The target is a CHAP domain-containing protein from Staphylococcus. Its site is a surface of strands and loops where aromatic side chains lie among charged and amide groups. The binder is a 65-residue minibinder that presents two helices and an N-terminal loop to this surface. All structures and effects on binding described here are computed, not measured.

Target sequence: MKYNTYAKGQCTYYVFDRVKEDHHLISNQWGDAKYWANKAKKQGYTVNENPTKGSILHYPKGKHGHVAYVEQVNNDGSLIVSDMNFRKPYEITTRFVDVYQVDQFNYIHPKSNTDMT

Starting binder: MKKMTPEKFAKAQAASQDRFMSSMFEVMERNSKSGGSPEELFREMMEAFDNYMSDQLWIFRLMLD

Predicted structure:
């Protein structure tokens, strides 16, 4: 069982806990959000342009990048996501990601804990 | 990852504005039907506006990198 080592108040901290709550696993050692896609690929995680419920929306640009948890994929391909530090540290937001934005990101797919039990 | 085109940027901005307008109408209708206080109405309207502003800044970031 992995301990959350990400900085409190940051998007990485929130997404790690949210993935764990959903009975899935990601590494606690991927560092800043911008590195998550490459780190995940090197560790055998699926990273693609196809969002699914429970996947991680990944934006690599800017100083630190950004990650969000995909709460729902709507029938039209738009998303509901949740994240922390989208506006300010420690703030949890639930946001709509329209179909015109969805393909601007990659999606990291956590490994299922249920497959391991 | 695909780059945000000017066409997608305009559509994303319009969709965000439509969501904001829908949220504002929904807040006003809910407050009217429930007999909600002016303070709660203002708070919910400000929250909708904050969400809209954050959404617009994000859409600009996607366009500008």
């Amino acid at each position: 069982m992995k301990y959350n080592t990400y900085a409190k108040g940051q998007c990485t901290y929130y997404v790690f806990d949210r993935v764990k709550e959903d009975h899935h696993l990601i590494s606690n050692q991927w560092g800043d959000a911008k590195y998550w896609a490459n780190k995940a690929k090197k560790q055998g995680y699926t990273v693609n342009e196809n969002p699914t419920k429970g996947s991680i929306l990944h934006y690599p640009k800017g100083k630190h990048g950004h990650v969000a948890y995909v709460e729902q994929v709507n029938n039209d391909g738009s998303l509901i996501v949740s994240d922390m530090n989208f506006r300010k540290p420690y703030e949890i937001t639930t946001r709509f990601v329209d179909v015109y934005q969805v393909d601007q990101f990659n999606y990291i797919h956590p490994k299922s804990n249920t497959d391991m039990t | 990852m695909k780059k945000m085109t000017p066409e997608k940027f305009a559509k994303a901005q319009a969709a965000s504005q439509d969501r904001f307008m829908s949220s504002m109408f929904e807040v006003m209708e809910r407050n009217s039907k429930s007999g909600g206080s002016p303070e709660e109405l203002f708070r919910e309207m400000m929250e909708a506006f904050d969400n809209y502003m954050s959404d617009q800044l994000w859409i600009f970031r996607l366009m500008l990198d």

Each mutant is compared with the baseline, the best design up to that point, which is initially the starting binder. Substitutions are always in the binder and carry forward only when a mutant becomes the baseline.

The Ile59Thr and Arg61Thr mutant is a far poorer predicted binder. In the baseline's second helix, Arg61 lies against target Tyr59 and hydrogen-bonds to the backbone of target Lys61, while Ile59 only grazes target Gln101. The mutant cannot be placed reliably. Threonine's short reach and low helix propensity are both plausible causes.

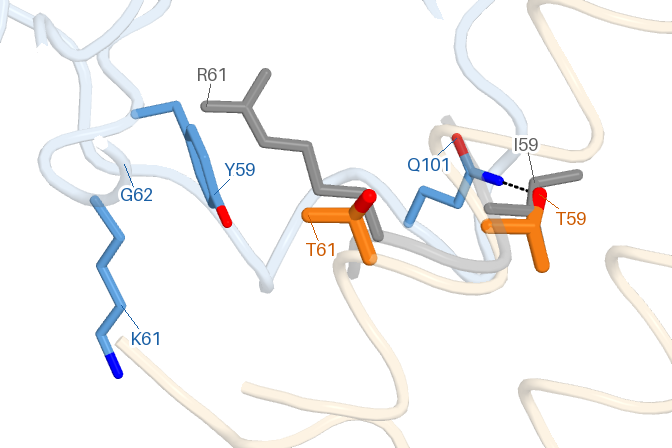
Arg61Thr and Ile59Thr, with old side chains in gray, new ones in orange, and target Tyr59, Lys61 and Gln101 in blue. Here and below, any dashes link polar atoms that lie close in one sampled model; the text follows the consensus of the predictions, so the two can differ.

Lys11Tyr with Arg19Val, both in the first helix, is predicted to impair binding severely. Tyr11 rests on target Tyr100 as the lysine does, and binder Ala15 gains contact with target Asp98. Val19, however, loses the arginine's salt bridge to that aspartate and scarcely reaches target Phe96, suggesting that position 19 needs a longer side chain.

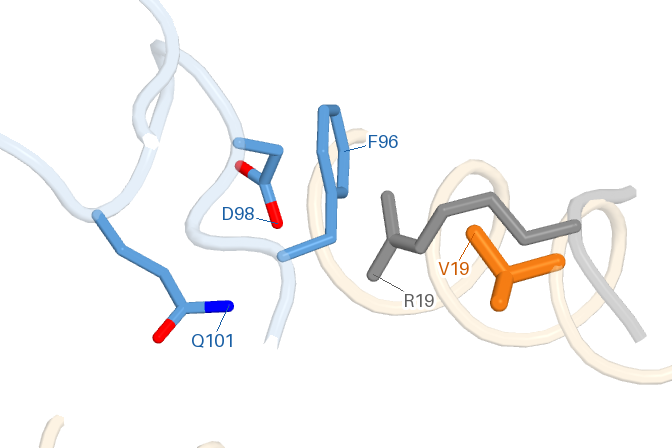
Arg19Val beside target Phe96, Asp98 and Gln101.

Combining Ala12Gln and Asp55Glu gives a much poorer predicted binder. Ala12 sits at the edge of contact with target Asp98, Tyr100 and Gln101, and Asp55 just brushes the same glutamine. Both replacements are longer and may crowd this region, but the mutant has no dependable bound model to confirm it.

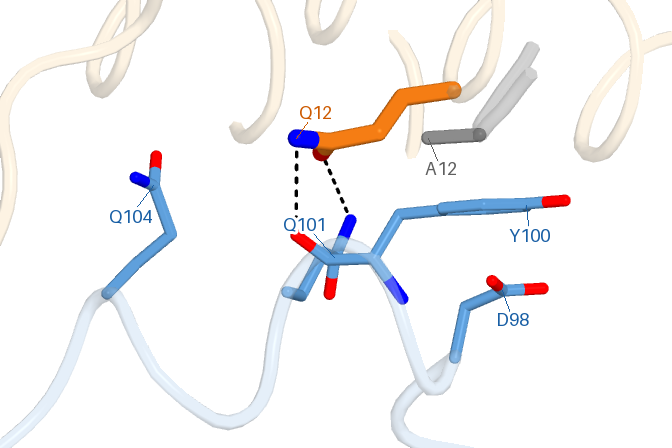
Ala12Gln among target Asp98, Tyr100, Gln101 and Gln104.

Lys2Met and Met4Ile, in the N-terminal loop, leave predicted binding essentially unchanged, and the baseline stands. Met2 gives up the lysine's backbone hydrogen bonds to target Asp103 and Gln104, whereas Ile4 preserves the methionine's packing and backbone hydrogen bond to target Gln104. The bonds at position 2 appear dispensable in this setting.

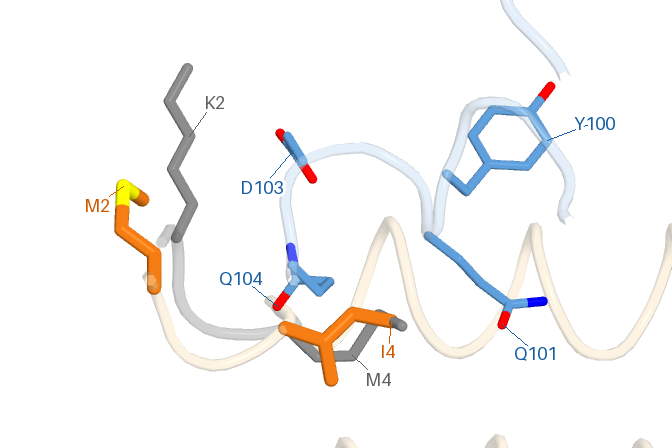
Met4Ile and Lys2Met near target Asp103 and Gln104.

Met4Ala together with Arg61His is predicted to impair binding greatly, and no reliable complex emerges. Alanine removes most of the side chain that lies against target Gln104. Histidine probably cannot reproduce the arginine's reach across target Tyr59 to the backbone of target Lys61. Either loss could be responsible.

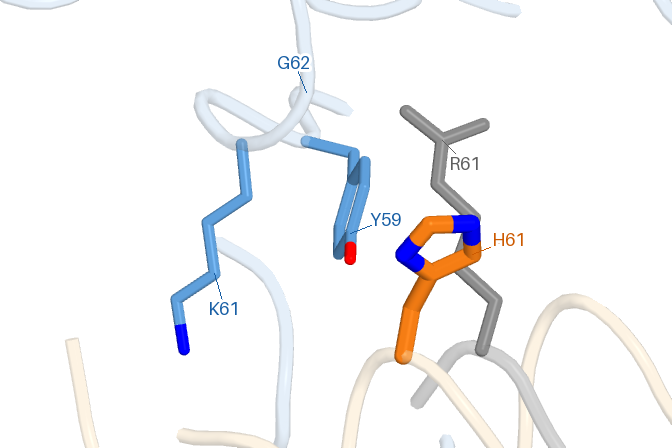
Arg61His next to target Tyr59, Lys61 and Gly62.

The mutant carrying Lys8Trp and Lys11Leu is a far poorer predicted binder. In the baseline's first helix, Lys8 forms a salt bridge with target Asp103 and Lys11 lies along target Tyr100. The mutant's placement is uncertain, but hydrophobic side chains may be ill suited to this partly charged patch.

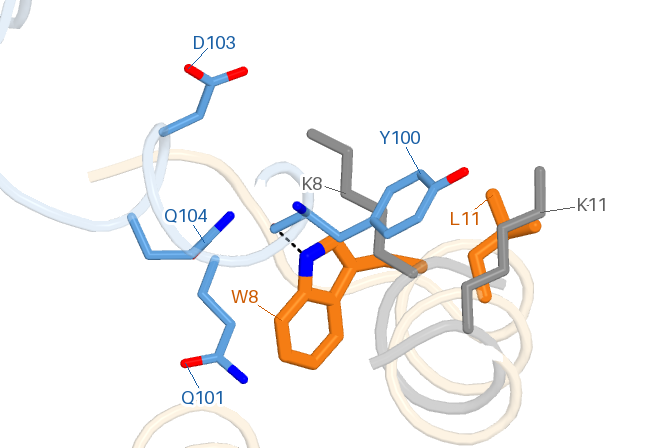
Lys8Trp and Lys11Leu with target Tyr100 and Asp103.

Met1Phe with Trp58Leu is predicted to impair binding sharply. Phe1 loses a backbone hydrogen bond to target Glu49 but extends its packing to target Tyr59 and Lys61. In the second helix, Trp58 contacts target Tyr59, Phe86 and Phe105 and hydrogen-bonds to target Gln101; Leu58 meets only the glutamine. Withdrawal from this aromatic cluster probably outweighs the added contact at the terminus.

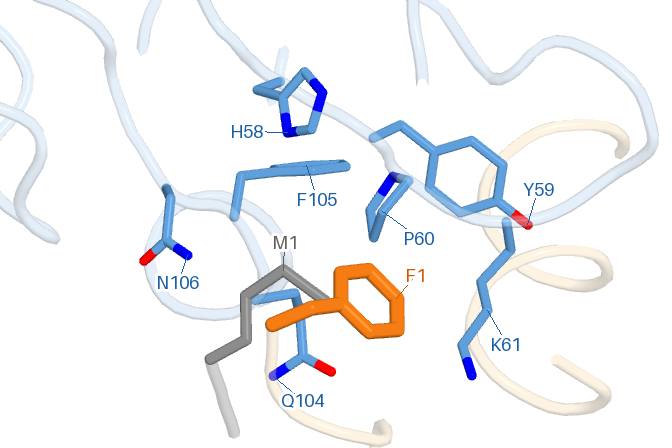
Met1Phe near target Tyr59, Pro60, Lys61, Gln104 and Phe105.

Introducing Lys2Asp and Ser54Asp yields a much poorer predicted binder. Asp2 lets go of target Asp103 and Gln104. Asp54 keeps the serine's contact with target Phe86 and forms a salt bridge with target Arg87, but binder Asp55 now lies near the like-charged target Asp98, and binder Trp58 and Arg61 lose their hydrogen bonds. The new ion pair apparently cannot offset these changes.

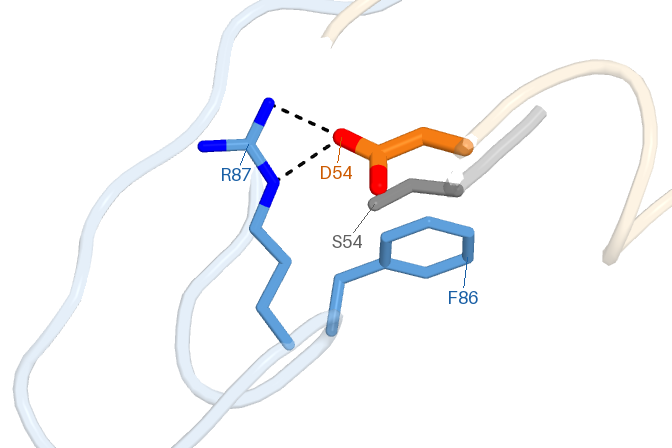
Ser54Asp beside target Phe86 and Arg87.

Leu62Tyr and Asp65Ile, near the C-terminus, make little difference to predicted binding and are not retained. Tyr62 keeps the leucine's contacts with target Tyr59 and Phe105 while exchanging target Gln101 and Gln104 for His66 and Phe86. Position 65 trades packing against target Lys61 for a backbone hydrogen bond to target Tyr59. Gains and losses seem to balance.

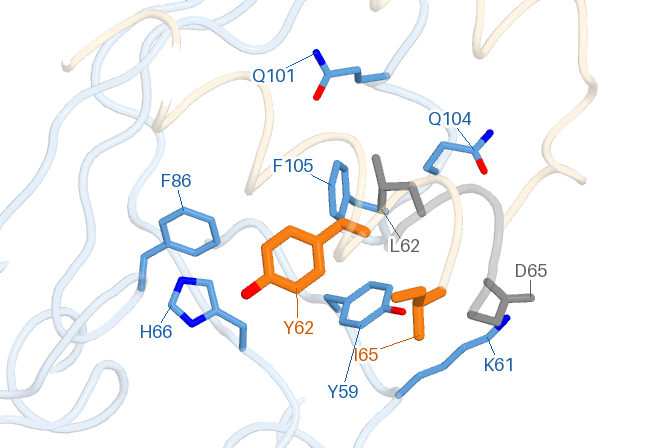
Leu62Tyr and Asp65Ile with target Tyr59, Lys61, His66, Phe86 and Phe105.

Met1His with Arg19Tyr is predicted to improve binding, and this mutant becomes the baseline. His1 makes no persistent contact in place of the methionine's packing against target Pro60, Gln104 and Phe105, though binder Lys2 gains a salt bridge to target Glu49. Tyr19 gives up the salt bridge to target Asp98 but stays against target Phe96. Set beside the valine result, this suggests that covering the phenylalanine matters more than pairing charges.

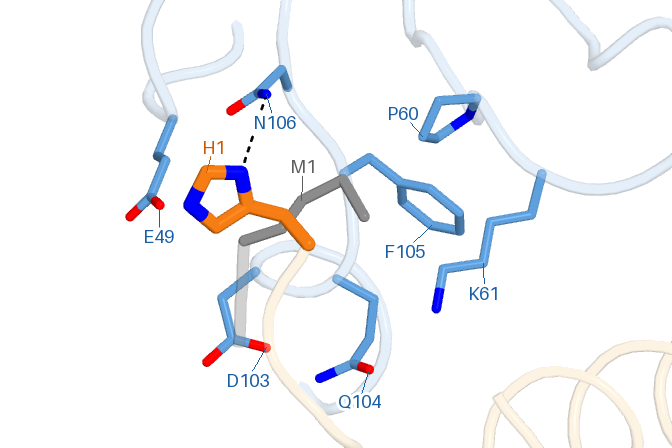
Met1His near target Glu49, Pro60, Gln104 and Phe105.

The Met4Phe and Ala12Ser mutant is a better predicted binder, and both substitutions carry forward. Phe4 maintains packing against target Gln104, and binder His1 now engages target Glu49 and Gln104. Ser12 turns the alanine's marginal contact into hydrogen bonds with target Asp98 and Gln101. A small hydroxyl group plausibly fits where glutamine may not, although the contributions of the two substitutions cannot be separated.

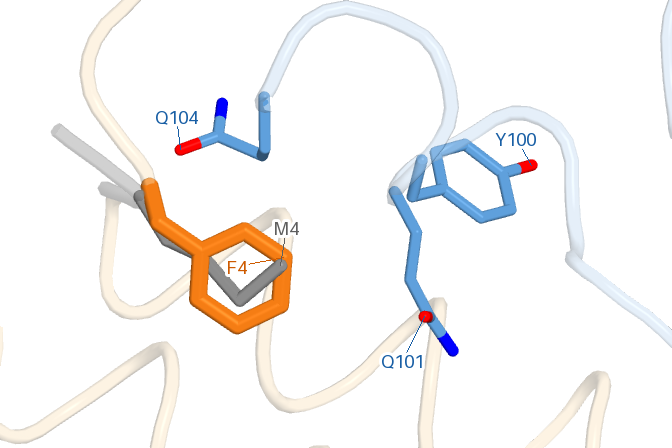
Met4Phe beside target Tyr100, Gln101 and Gln104.

Lys8Asn and Trp58Met together are predicted to improve binding and enter the baseline. Asn8 loses the salt bridge to target Asp103. Met58 keeps target Phe86 and Phe105 but not the tryptophan's contacts with target Tyr59 and Gln101. These local losses do not explain the gain. A flexible methionine may let the helices settle differently, since binder Tyr19 now reaches target Ile80 and binder Asp50 pairs with target Arg87, albeit near the like-charged target Glu91.

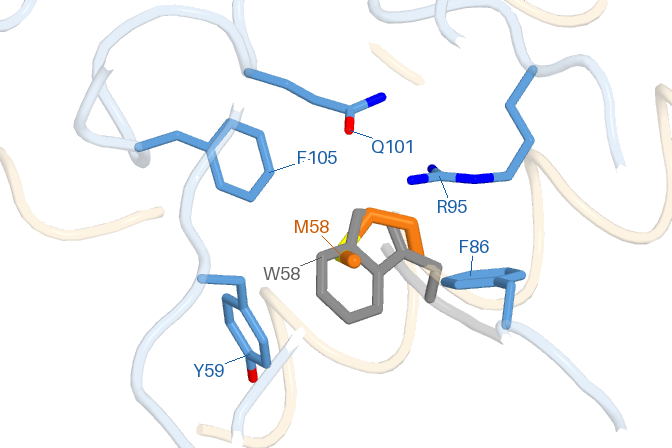
Trp58Met among target Tyr59, Phe86, Gln101 and Phe105.

With Leu57Met and Arg61Ile, predicted binding is about the same, so the baseline is kept. Position 57 still lies against target Phe86 and Arg87, and position 61 against target Tyr59 and Phe86. In this background, the arginine seems to contribute mainly nonpolar surface, which isoleucine can also supply.

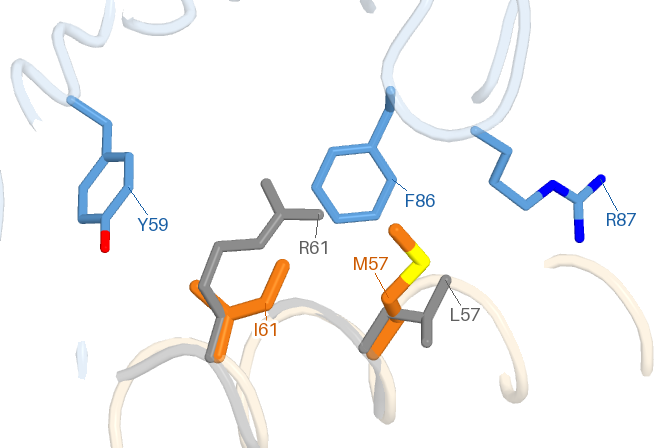
Arg61Ile and Leu57Met with target Tyr59, Phe86 and Arg87.

Phe4Leu combined with Arg61Met makes a poorer predicted binder. Met61 preserves the arginine's packing against target Tyr59 and Phe86. Phe4 spans target Gln101 and Gln104 in the current baseline, but Leu4 reaches only the latter, to which binder Lys2 also loses its backbone hydrogen bond. The contacts point to a loosened N-terminal loop as the likelier cause.

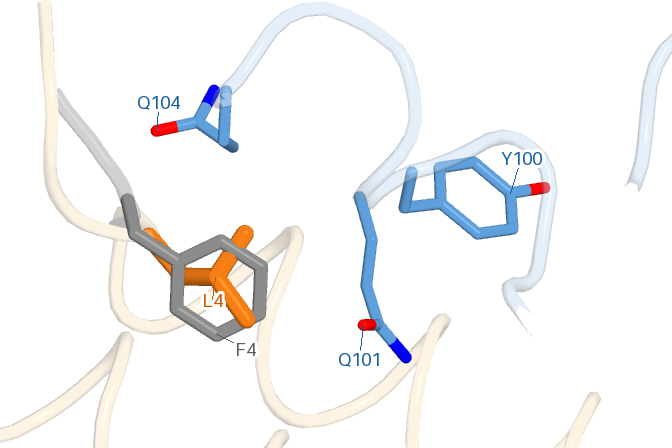
Phe4Leu next to target Tyr100, Gln101 and Gln104.

Tyr19Phe and Met58Phe are predicted to impair binding. Lacking the hydroxyl, Phe19 holds target Phe96 but no longer reaches target Ile80. Phe58 adds target Tyr59 to the methionine's partners, while binder Asp50 loses its salt bridge to target Arg87 and binder Phe4 leaves target Gln101. The shorter residue at 19 or a shift imposed by the rigid ring at 58 could account for the decline.

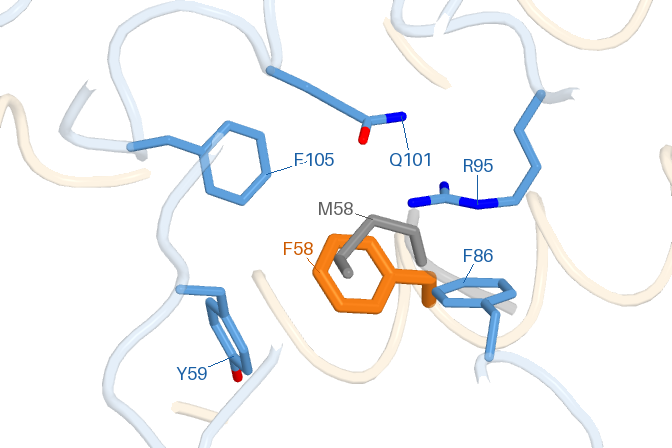
Met58Phe among target Tyr59, Phe86 and Phe105.

The Lys11Tyr and Ile59Ser mutant is a far poorer predicted binder. Its contacts offer little explanation: position 11 remains against target Tyr100, and position 59 only skims target Gln101 before and after. Both positions also figure in earlier large losses, so the lysine may matter in itself, or the isoleucine may support the binder's own fold.

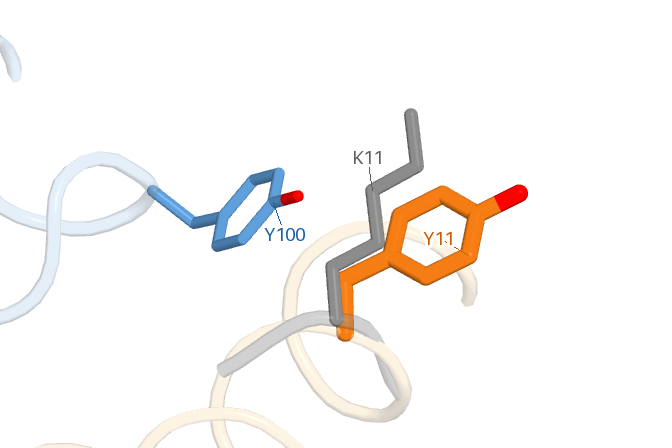
Lys11Tyr beside target Tyr100.

Phe4Trp with Tyr19Ile is predicted to impair binding severely. Trp4 adds target Tyr100 to the phenylalanine's contacts with target Gln101 and Gln104. Ile19 keeps target Phe96 but loses target Ile80, and binder Asp55 parts from target Arg95. As with valine, a β-branched residue at 19 may cover these strands poorly, though an oversized ring at 4 cannot be excluded.

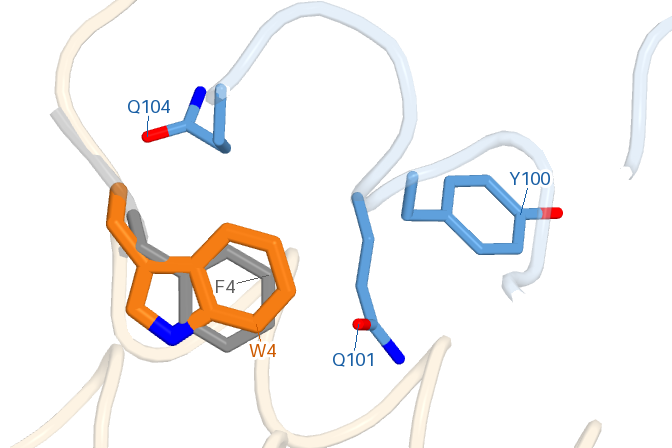
Phe4Trp near target Tyr100, Gln101 and Gln104.

The best design overall carries Met1His, Met4Phe, Lys8Asn, Ala12Ser, Arg19Tyr and Trp58Met. It is a far better predicted binder than the starting design, and its interface is modelled with confidence.

Final binder: HKKFTPENFAKSQAASQDYFMSSMFEVMERNSKSGGSPEELFREMMEAFDNYMSDQLMIFRLMLD

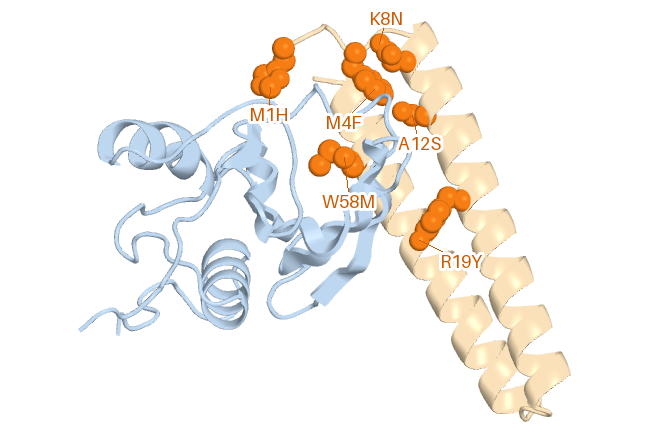
The final complex, with the target in pale blue, the binder in pale orange and side chains that differ from the start as orange spheres.

The predictions favor a binder that covers the target's aromatic side chains and hydrogen-bonds to the polar groups around them. Because substitutions come in pairs, each positional preference is an inference. On the second helix, Leu57, Met58, Arg61 and Leu62 together cover target Tyr59, Phe86 and Phe105, while Asp50 and Ser54 engage target Arg87. Position 58 appears to need a hydrophobic side chain that reaches both phenylalanines, preferably methionine, and position 61 accepts arginine or isoleucine. On the first helix, the favored residues are tyrosine at 19, spanning target Ile80 and Phe96; serine at 12, bonding to target Asp98; and lysine at 11, against target Tyr100. In the N-terminal loop, phenylalanine at 4 suits target Gln101 and Gln104, and His1 hydrogen-bonds to target Glu49 and Asn106.

The predictions disfavor mutants with β-branched residues at binder position 19, leucine at 58, tyrosine or leucine at 11, small polar residues at 59, or threonine or histidine at 61. They also argue against judging a design by added contacts or salt bridges alone, since the best predicted binder dispenses with the original salt bridges to target Asp98 and Asp103.